A tyrosine in a loop near the start of the target's chain sits among several parts of the binder, with all three binding loops passing close by. The target is a DinB-like domain-containing protein, and the binder is a nanobody (VHH) whose binding loops are called CDR1, CDR2 and CDR3. Every structure and binding effect described here is computed, and none has been measured.

Target sequence: MKKSNITKMPDYYDRYINLVEDIELLDAFDKSIEQIQQIDMEQLLLLGDRVYAPEKWTIKQIIQHITDTERVFTERTTRFARQDGVTPQGFDENLFAENAKVDHRTLESLLNEMKAVRLASRAMFEGFDDETIQNSGNNYNMEMSVLAMGYTMIGHQIHHFNIIKERYLPLLQG

Starting nanobody: QVQLQESGGGLVQAGGSLRLSCAASGSSISDKGMGWYRQAPGKQREFVAISYDDTERYAGSVKGRFTISRDNAKNTVYLQMNSLEPEDTAVYYCNVVGETYQYWGQGTQVTVSA

The predicted pose of the binder on its target:
Amino acid sequence: MKKSNITKMPDYYDRYINLVEDIELLDAFDKSIEQIQQIDMEQLLLLGDRVYAPEKWTIKQIIQHITDTERVFTERTTRFARQDGVTPQGFDENLFAENAKVDHRTLESLLNEMKAVRLASRAMFEGFDDETIQNSGNNYNMEMSVLAMGYTMIGHQIHHFNIIKERYLPLLQG
Amino acid sequence: QVQLQESGGGLVQAGGSLRLSCAASGSSISDKGMGWYRQAPGKQREFVAISYDDTERYAGSVKGRFTISRDNAKNTVYLQMNSLEPEDTAVYYCNVVGETYQYWGQGTQVTVSA
Repeated sequence: MKKSNITKMPDYYDRYINLVEDIELLDAFDKSIEQIQQIDMEQLLLLGDRVYAPEKWTIKQIIQHITDTERVFTERTTRFARQDGVTPQGFDENLFAENAKVDHRTLESLLNEMKAVRLASRAMFEGFDDETIQNSGNNYNMEMSVLAMGYTMIGHQIHHFNIIKERYLPLLQG
Repeated sequence: QVQLQESGGGLVQAGGSLRLSCAASGSSISDKGMGWYRQAPGKQREFVAISYDDTERYAGSVKGRFTISRDNAKNTVYLQMNSLEPEDTAVYYCNVVGETYQYWGQGTQVTVSA
């Protein structure tokens, strides 16, 4: 199944889905894992805890936010695939970022966790047949297919990596 | 935590205009989706408009009459409502649409008289 097989593009989440190439979902997962592995650690270590504006997350908080969001979204995706009819609860991403207490963790440790979670997600999607992957559920006022959830997780990573490139890395030149 | 405060509702005659405001505090809205919903008596809350990035979407019933906009410097989102009809009578709610959670305001009443 490709991105073009999404039958109803969700409002708001299309901002993430549209960042992903129209390739097979599992190939898109593989590319996302390569993206994690190819991060320029030297630049991120040099950047440290700098932020581009008040109250923005540090790089470590962004990395953990991607991982935390994926854990929540894969739980929701499981429910949509199983068609249990439950509307999931949200979570407060700012509270999660603050309470993740990532300052004591290395950037490498956070990226290793992110990769491990992405590999688990890939395994879950690999197990879905064509009917199941088109099942949909209520992602809190937004109907989303299992297929759309998969591309959303990948696009969410791309979105945040683009923010790092466009907003954070320029701080090294100042 | 984001807190939302709607204002600008009121009584208006059919064909008239109103501008609703939604002031946000506790977090910046500049990188978030912002939406308007409404609930008429005895009906379910329904979508009106959403703004995220450079994109705006509208419910078919309000397209061409309503305009969502935002002022990131004031941390505020607006709904300009023109050519109002009695069917637009409802409590209007703004919300933040995020990937993980939605925050709602308390609502502001709009009443359109024939």

Numbering runs sequentially along each chain, without an antibody scheme, which makes that target tyrosine Tyr12. Substitutions are always in the binder. Each candidate is built on and compared with the baseline, the best design up to that point.

## Candidate 1: position 50

The substitution p.Ile50Leu changes a CDR2 residue that only grazes target Tyr12. It is predicted to be harmless, ranking about level, and the baseline stays.

Leucine brushes target Asp11 instead, and binder Asp31 loses its salt bridge to target Lys56. Exchanging similar hydrophobic side chains at such a marginal contact probably matters little.

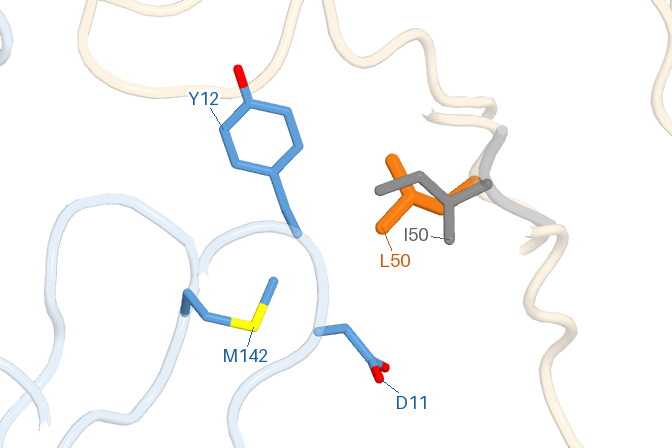
The substitution p.Ile50Leu near target Asp11, Tyr12 and Met142, with the old side chain gray, the new one orange and target residues blue. Each close-up shows one of several predicted models, with close polar atoms joined by dashes; a bond that most other predictions lack is treated as absent in the text.

## Candidate 2: positions 32 and 33

In CDR1, p.Lys32Asn replaces a salt bridge partner of target Glu93, while p.Gly33Val alters a residue lying lightly against target Tyr12. The pair ranks far worse and is dropped.

No reliable binding arrangement emerges, so there are no new contacts to examine. The lost charge could be responsible, as could crowding where glycine had no side chain.

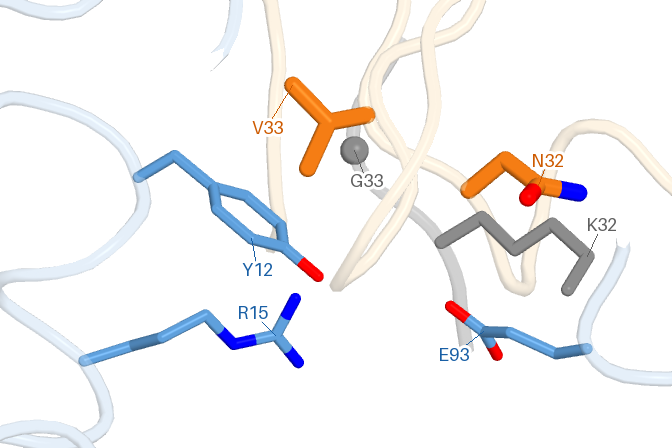
The substitutions p.Gly33Val and p.Lys32Asn with target Tyr12, Arg15 and Glu93.

## Candidate 3: position 52

Binder Tyr52 in CDR2 rests against target Asp11, Tyr12 and Asp14, hydrogen bonding to Asp14 and the Tyr12 backbone. With p.Tyr52Val, the nanobody is predicted to bind far worse, and tyrosine stays.

The complex can no longer be modelled with confidence. Valine is short and lacks a hydroxyl, so it likely supplies neither the broad surface nor the polar contacts.

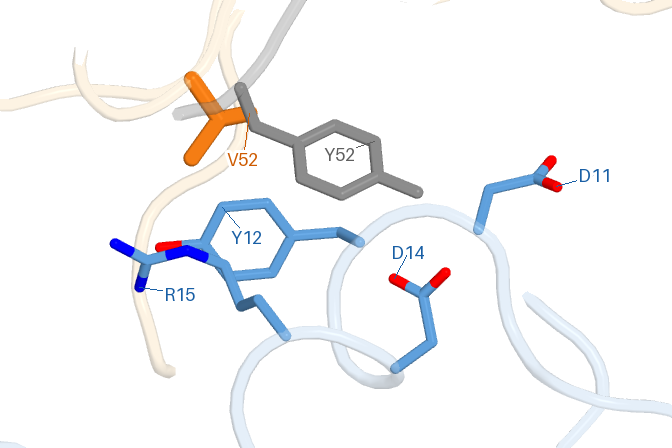
The substitution p.Tyr52Val beside target Asp11, Tyr12, Asp14 and Arg15.

## Candidate 4: positions 52 and 101

Here p.Tyr52Trp enlarges the ring lying along that same target loop, and p.Tyr101Arg replaces a CDR3 ring resting on target Gly90 and Phe91. The combination is predicted to be very harmful and is discarded.

Its placement on the target is uncertain. Tryptophan may fit poorly despite being aromatic, but the arginine could equally be the cause.

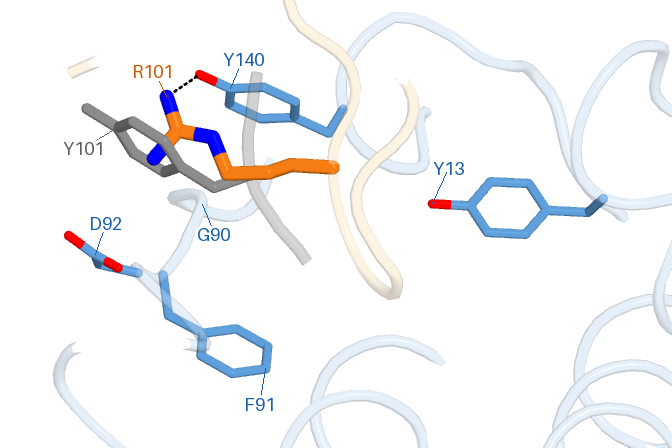
The substitution p.Tyr101Arg near target Gly90, Phe91, Asp92 and Tyr140.

## Candidate 5: positions 52 and 100

This candidate combines p.Tyr52Ile, at the contact with target Asp11, Tyr12 and Asp14, with p.Thr100Ile in CDR3. Binder Thr100 touches target Phe91 and uses its backbone to hydrogen bond with Phe91 and Arg76. Predicted binding is far worse, leaving the baseline unchanged.

No dependable pose is found. Since replacing binder Tyr52 with valine suffices for such a loss, this result says little about position 100.

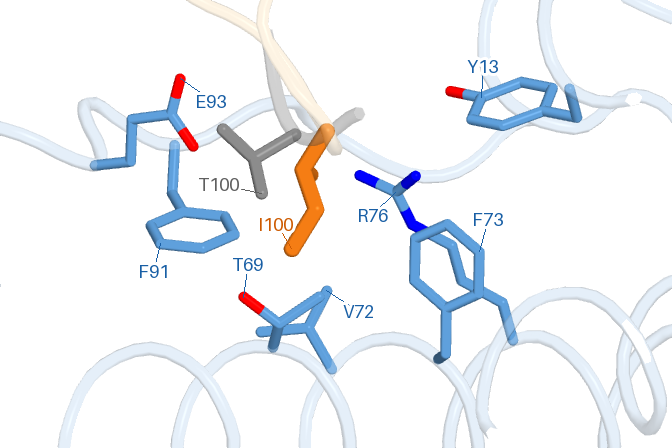
The substitution p.Thr100Ile among target Thr69, Val72, Phe73, Arg76, Phe91 and Glu93.

## Candidate 6: positions 99, 101 and 103

Three CDR3 substitutions arrive together: p.Glu99Gln, p.Tyr101Glu and p.Tyr103Gln. Binder Glu99 hydrogen bonds to target Tyr16, His65 and His156, though it lies close to the like-charged Glu93. Binder Tyr101 covers target Gly90 and Phe91, and binder Tyr103 hydrogen bonds to target Asp92. The set ranks far worse and is not kept.

The model cannot settle on an interface. Glutamine may suit the histidines less well than a carboxylate does, and the new glutamate may be repelled by target Asp92, but these effects cannot be separated.

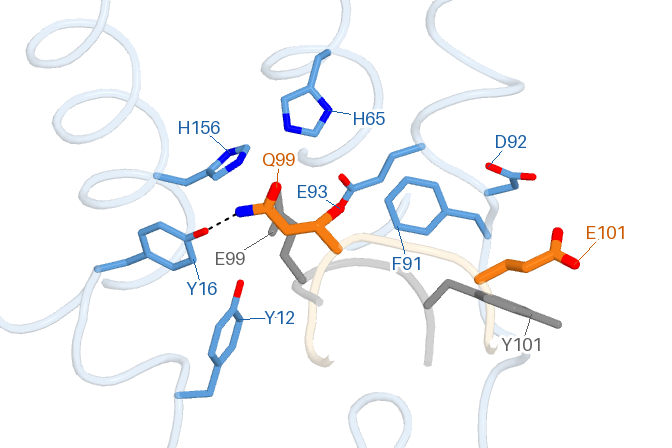
The substitutions p.Glu99Gln and p.Tyr101Glu with target Tyr16, His65, Phe91, Asp92, Glu93 and His156.

## Candidate 7: position 102

Binder Gln102 in CDR3 leans on target Tyr140 and hydrogen bonds to its backbone. The substitution p.Gln102Arg is expected to reduce affinity greatly, so it is set aside.

This single change leaves no trustworthy pose. The extra length or the positive charge of arginine may be unsuitable here.

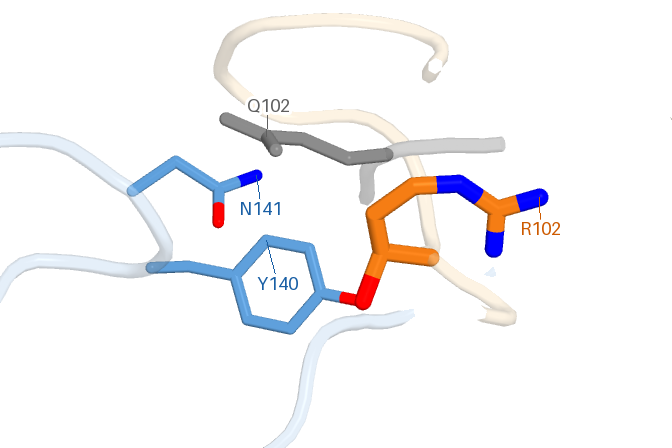
The substitution p.Gln102Arg next to target Tyr140 and Asn141.

## Candidate 8: positions 57, 101 and 103

In CDR2, p.Arg57Tyr replaces a residue that forms salt bridges with target Asp11 and Asp14. It comes with p.Tyr101Arg, over target Gly90 and Phe91, and p.Tyr103Leu, at the hydrogen bond to target Asp92. The candidate ranks far below the baseline, which stands.

The docking is unreliable. Tyrosine cannot balance the aspartates' charge and leucine has no hydrogen bonding side chain, so several explanations are plausible.

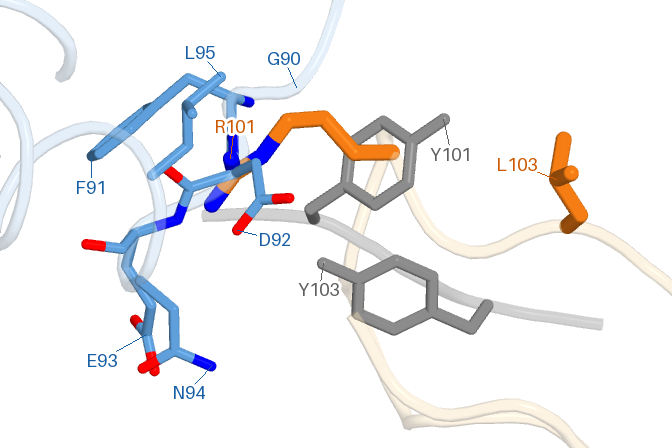
The substitutions p.Tyr101Arg and p.Tyr103Leu, laid onto the earlier design's pose, near target Gly90, Phe91, Asp92 and Glu93.

## Candidate 9: positions 50 and 52

The substitution p.Ile50Val shortens a side chain at the fringe of target Tyr12, and p.Tyr52Gln replaces the ring against target Asp11, Tyr12 and Asp14. Together they are predicted to be very harmful, and neither is retained.

No credible complex results. Glutamine can hydrogen bond but may lack the necessary flat, rigid shape, although the valine could also contribute.

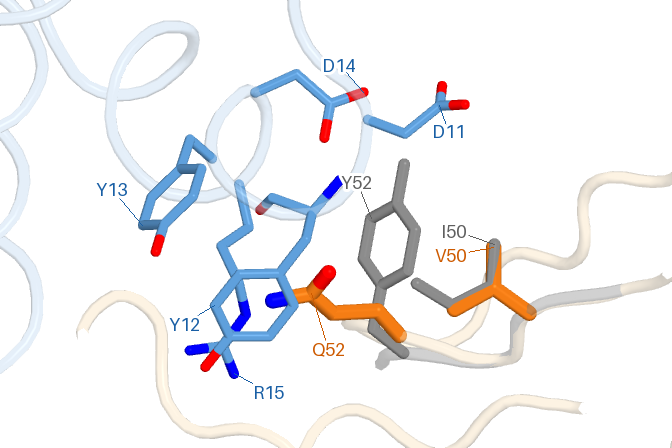
The substitutions p.Tyr52Gln and p.Ile50Val, laid onto the earlier design's pose, along target residues Asp11 to Arg15.

## Candidate 10: positions 97 and 101

Within CDR3, p.Val97Ile enlarges a side chain touching target Tyr12, and p.Tyr101Ser removes the ring over target Gly90 and Phe91. This candidate is predicted to bind better and becomes the baseline.

Isoleucine keeps the contact with target Tyr12, while serine touches target Gly90 and hydrogen bonds to the Phe91 backbone. Binder Asp31 trades its salt bridge with target Lys56 for a backbone hydrogen bond to Tyr12. The loops may be seated more snugly, but neither substitution can be credited alone.

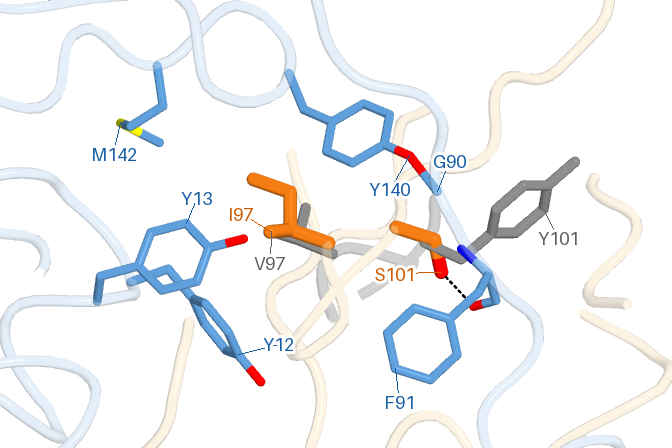
The substitutions p.Tyr101Ser and p.Val97Ile with target Tyr12, Tyr13, Gly90 and Phe91.

## Candidate 11: position 100

Now p.Thr100Ile is tried alone. In this baseline, binder Thr100 touches target Thr69, Phe73 and Phe91, hydrogen bonds to Glu93, and makes backbone hydrogen bonds to Arg76 and Glu93. The candidate ranks worse, so threonine stays.

Isoleucine contacts target Val72, Phe73, Phe91 and Glu93, with backbone hydrogen bonds to the last two. Gone are the hydroxyl's bond, the bond to target Arg76, and the link from binder Asp31 to target Tyr12. In this setting, those losses may outweigh the hydrophobic contact.

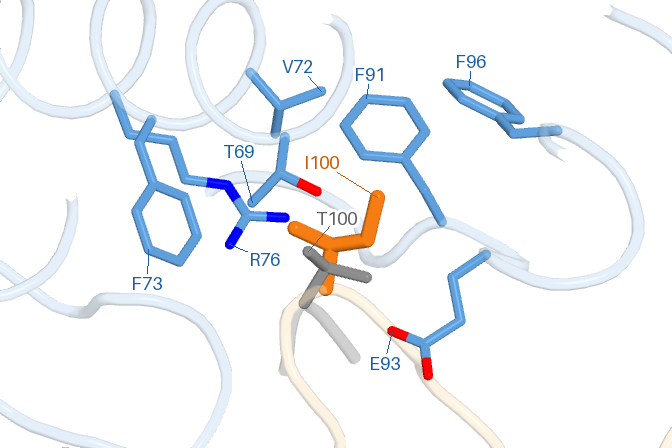
The substitution p.Thr100Ile surrounded by target Val72, Phe73, Arg76, Phe91 and Glu93.

## Candidate 12: position 102

The substitution p.Gln102Glu puts a negative charge on the residue that touches target Tyr140 and bonds to its backbone. It is expected to enhance affinity and is carried into the baseline.

Glutamate keeps the contact but loses that hydrogen bond. Binder Ile97 now reaches target Tyr13, while binder Glu99 loses its backbone bond there. Binder Thr100 shifts from target Thr69 and Phe73 toward Glu93 and regains its backbone pairing with Phe91. The contrast with arginine suggests a preference for negative charge, though no new salt bridge explains it.

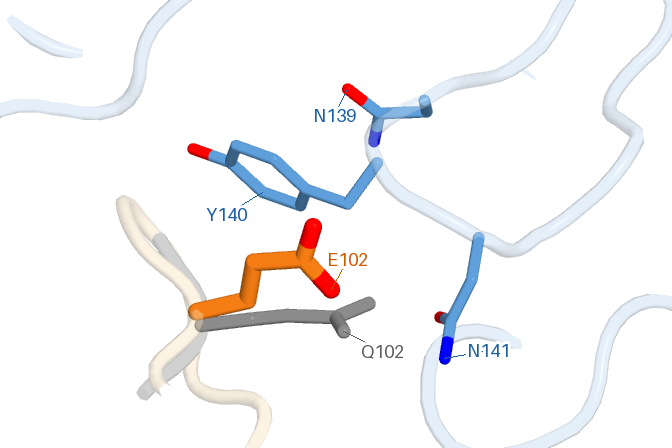
The substitution p.Gln102Glu beside target Asn139, Tyr140 and Asn141.

## Candidate 13: positions 57, 98 and 100

This candidate carries p.Arg57Asp, p.Gly98His and p.Thr100Val. Binder Arg57 forms a salt bridge with target Asp11, and the backbone of binder Gly98 in CDR3 bonds to target Tyr13. Binder Thr100 touches target Phe91 and Glu93 and hydrogen bonds to both and to Tyr140. The trio is predicted to be harmful and is rejected.

Aspartate faces the like charge of target Asp11, histidine only skims Tyr12 and Glu93, and valine meets Thr69, Phe73 and Phe91 without hydrogen bonding. Some contacts appear elsewhere, but binder Asp31, Lys32 and Glu99 lose their links to target Tyr12, Glu93 and Tyr16, respectively. Repulsion and lost polar contacts probably share the cost.

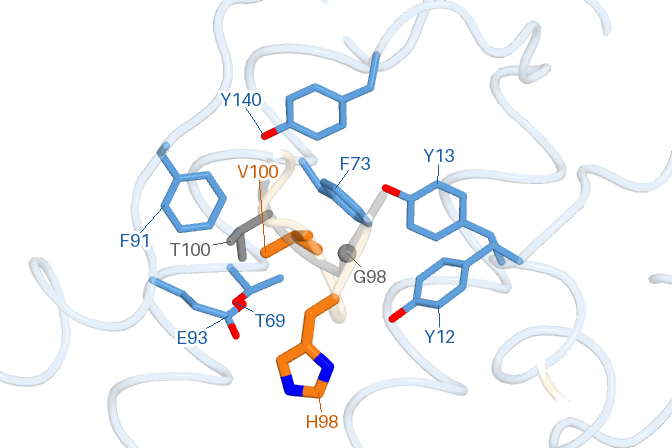
The substitutions p.Thr100Val and p.Gly98His with target Tyr12, Tyr13, Thr69, Phe73, Phe91 and Glu93.

## Candidate 14: positions 33, 98 and 100

Here p.Gly33Asn and p.Gly98Asp add side chains next to target Tyr12 and Tyr13, respectively, while p.Thr100Ala trims the residue engaging target Phe91, Glu93 and Tyr140. Binding is predicted to be far worse, and the baseline holds.

The nanobody finds no convincing position. The glycine sites may lack room, and alanine offers little surface for contact.

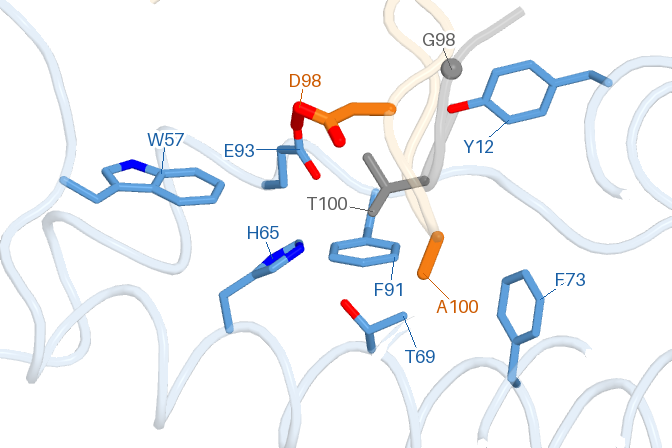
The substitutions p.Thr100Ala and p.Gly98Asp near target Tyr12, His65, Phe73, Phe91 and Glu93.

## Candidate 15: positions 33, 53 and 98

The same glycines by target Tyr12 and Tyr13 change through p.Gly33Glu and p.Gly98Ser, and p.Asp53Tyr replaces the CDR2 salt bridge partner of target Arg15. The result ranks far worse and goes no further.

With the pose in doubt, crowding and the missing charge pair both remain possible causes.

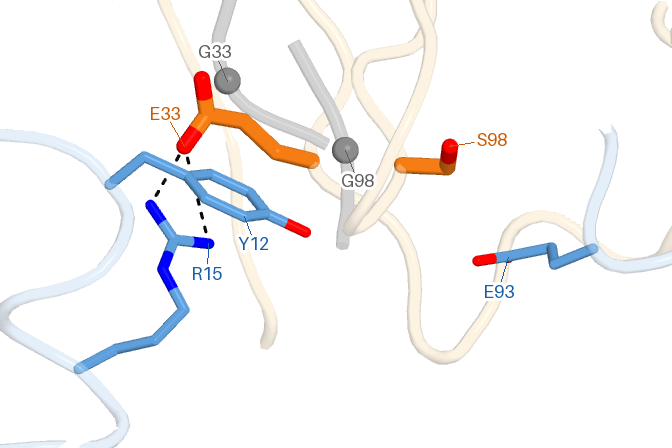
The substitutions p.Gly98Ser and p.Gly33Glu with target Tyr12, Arg15 and Glu93.

## Candidate 16: position 52

On its own, p.Tyr52Asn puts a small amide in place of the ring that lies along target Asp11, Tyr12 and Asp14. A large drop in affinity is expected, and tyrosine is retained.

The modelled interface loses its definition. As small polar and small hydrophobic replacements both do poorly alone, the position likely needs tyrosine's reach and hydrogen bonding together.

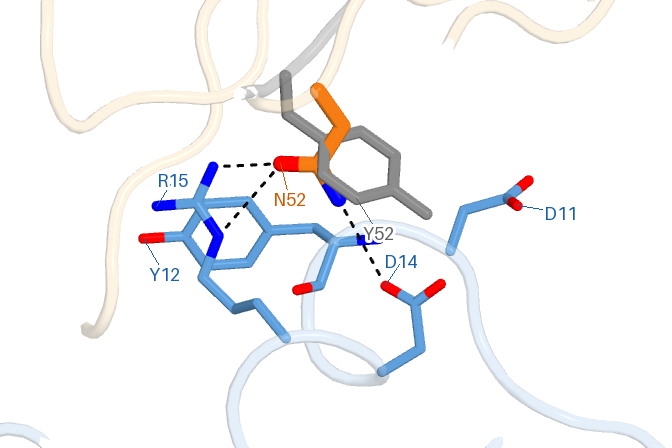
The substitution p.Tyr52Asn beside target Asp11, Tyr12, Asp14 and Arg15.

## Candidate 17: positions 29, 30 and 100

The substitutions p.Ile29Val and p.Ser30Glu alter CDR1 residues with no lasting target contact. They accompany p.Thr100Ile, where threonine engages target Phe91, Glu93 and Tyr140. This candidate ranks better, and all three are kept.

The CDR1 pair still makes no steady contact. Isoleucine nestles among target Thr69, Val72, Phe73, Phe91, Glu93 and Phe96, with backbone hydrogen bonds to Arg76, Phe91, Glu93 and Tyr140. Binder Glu99 gains backbone bonds to target Tyr13 and Glu93, and framework Tyr37 meets target Asn141, although binder Ile97 leaves Tyr13.

Isoleucine alone ranks worse in candidate 11, so context appears to matter. Binder Glu102 or the CDR1 changes may let it fill the pocket while preserving the backbone bonds, but the credit cannot be assigned.

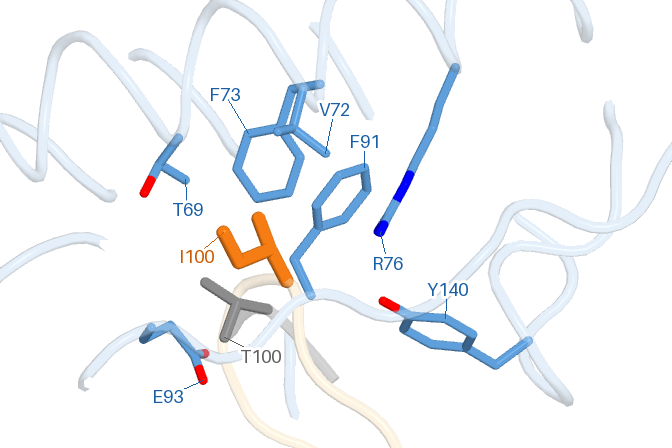
The substitution p.Thr100Ile amid target Thr69, Val72, Phe73, Arg76, Phe91, Glu93 and Tyr140.

## What the target wants from a binder

Candidate 17 is the best design overall, ranking far better than the start with a confidently predicted interface. It carries p.Ile29Val, p.Ser30Glu, p.Val97Ile, p.Thr100Ile, p.Tyr101Ser and p.Gln102Glu.

Final nanobody: QVQLQESGGGLVQAGGSLRLSCAASGSSVEDKGMGWYRQAPGKQREFVAISYDDTERYAGSVKGRFTISRDNAKNTVYLQMNSLEPEDTAVYYCNVIGEISEYWGQGTQVTVSA

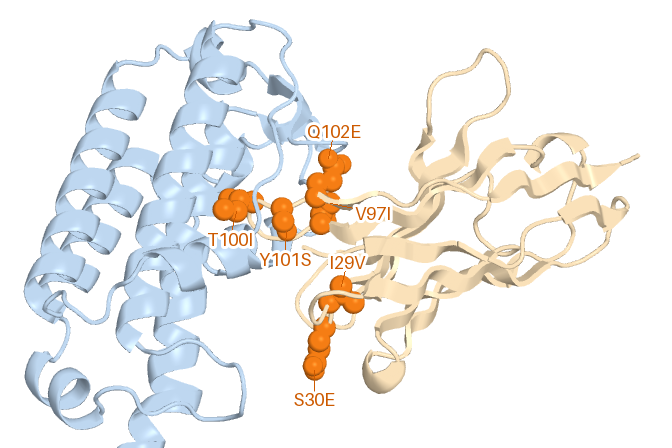
The whole final complex, with the target pale blue, the binder pale orange and side chains that differ from the start as orange spheres.

Along the target stretch from Asp11 to Arg15, the predictions favor tyrosine at binder position 52, flanked by complementary charges: binder Arg57 for the aspartates and binder Asp53 for the arginine. Target Tyr12 suits a branched hydrophobic residue at binder position 97, while position 50 accepts isoleucine or leucine.

In CDR3, they favor keeping binder Glu99, which finally bonds to target Tyr16, His65, His156 and His160. Isoleucine at binder position 100 suits the pocket around target Phe73 and Phe91, but only in a supportive context. Serine at 101, which ends up bonded to target Glu93, and glutamate at 102, by target Tyr140 and Asn141, complete the loop.

The predictions argue most directly against replacing binder Tyr52 or placing arginine at 102. On weaker evidence from combined substitutions, they also discourage adding side chains at binder Gly33 and Gly98, putting a charge at 101, or giving up the salt bridges of binder Lys32, Asp53 and Arg57.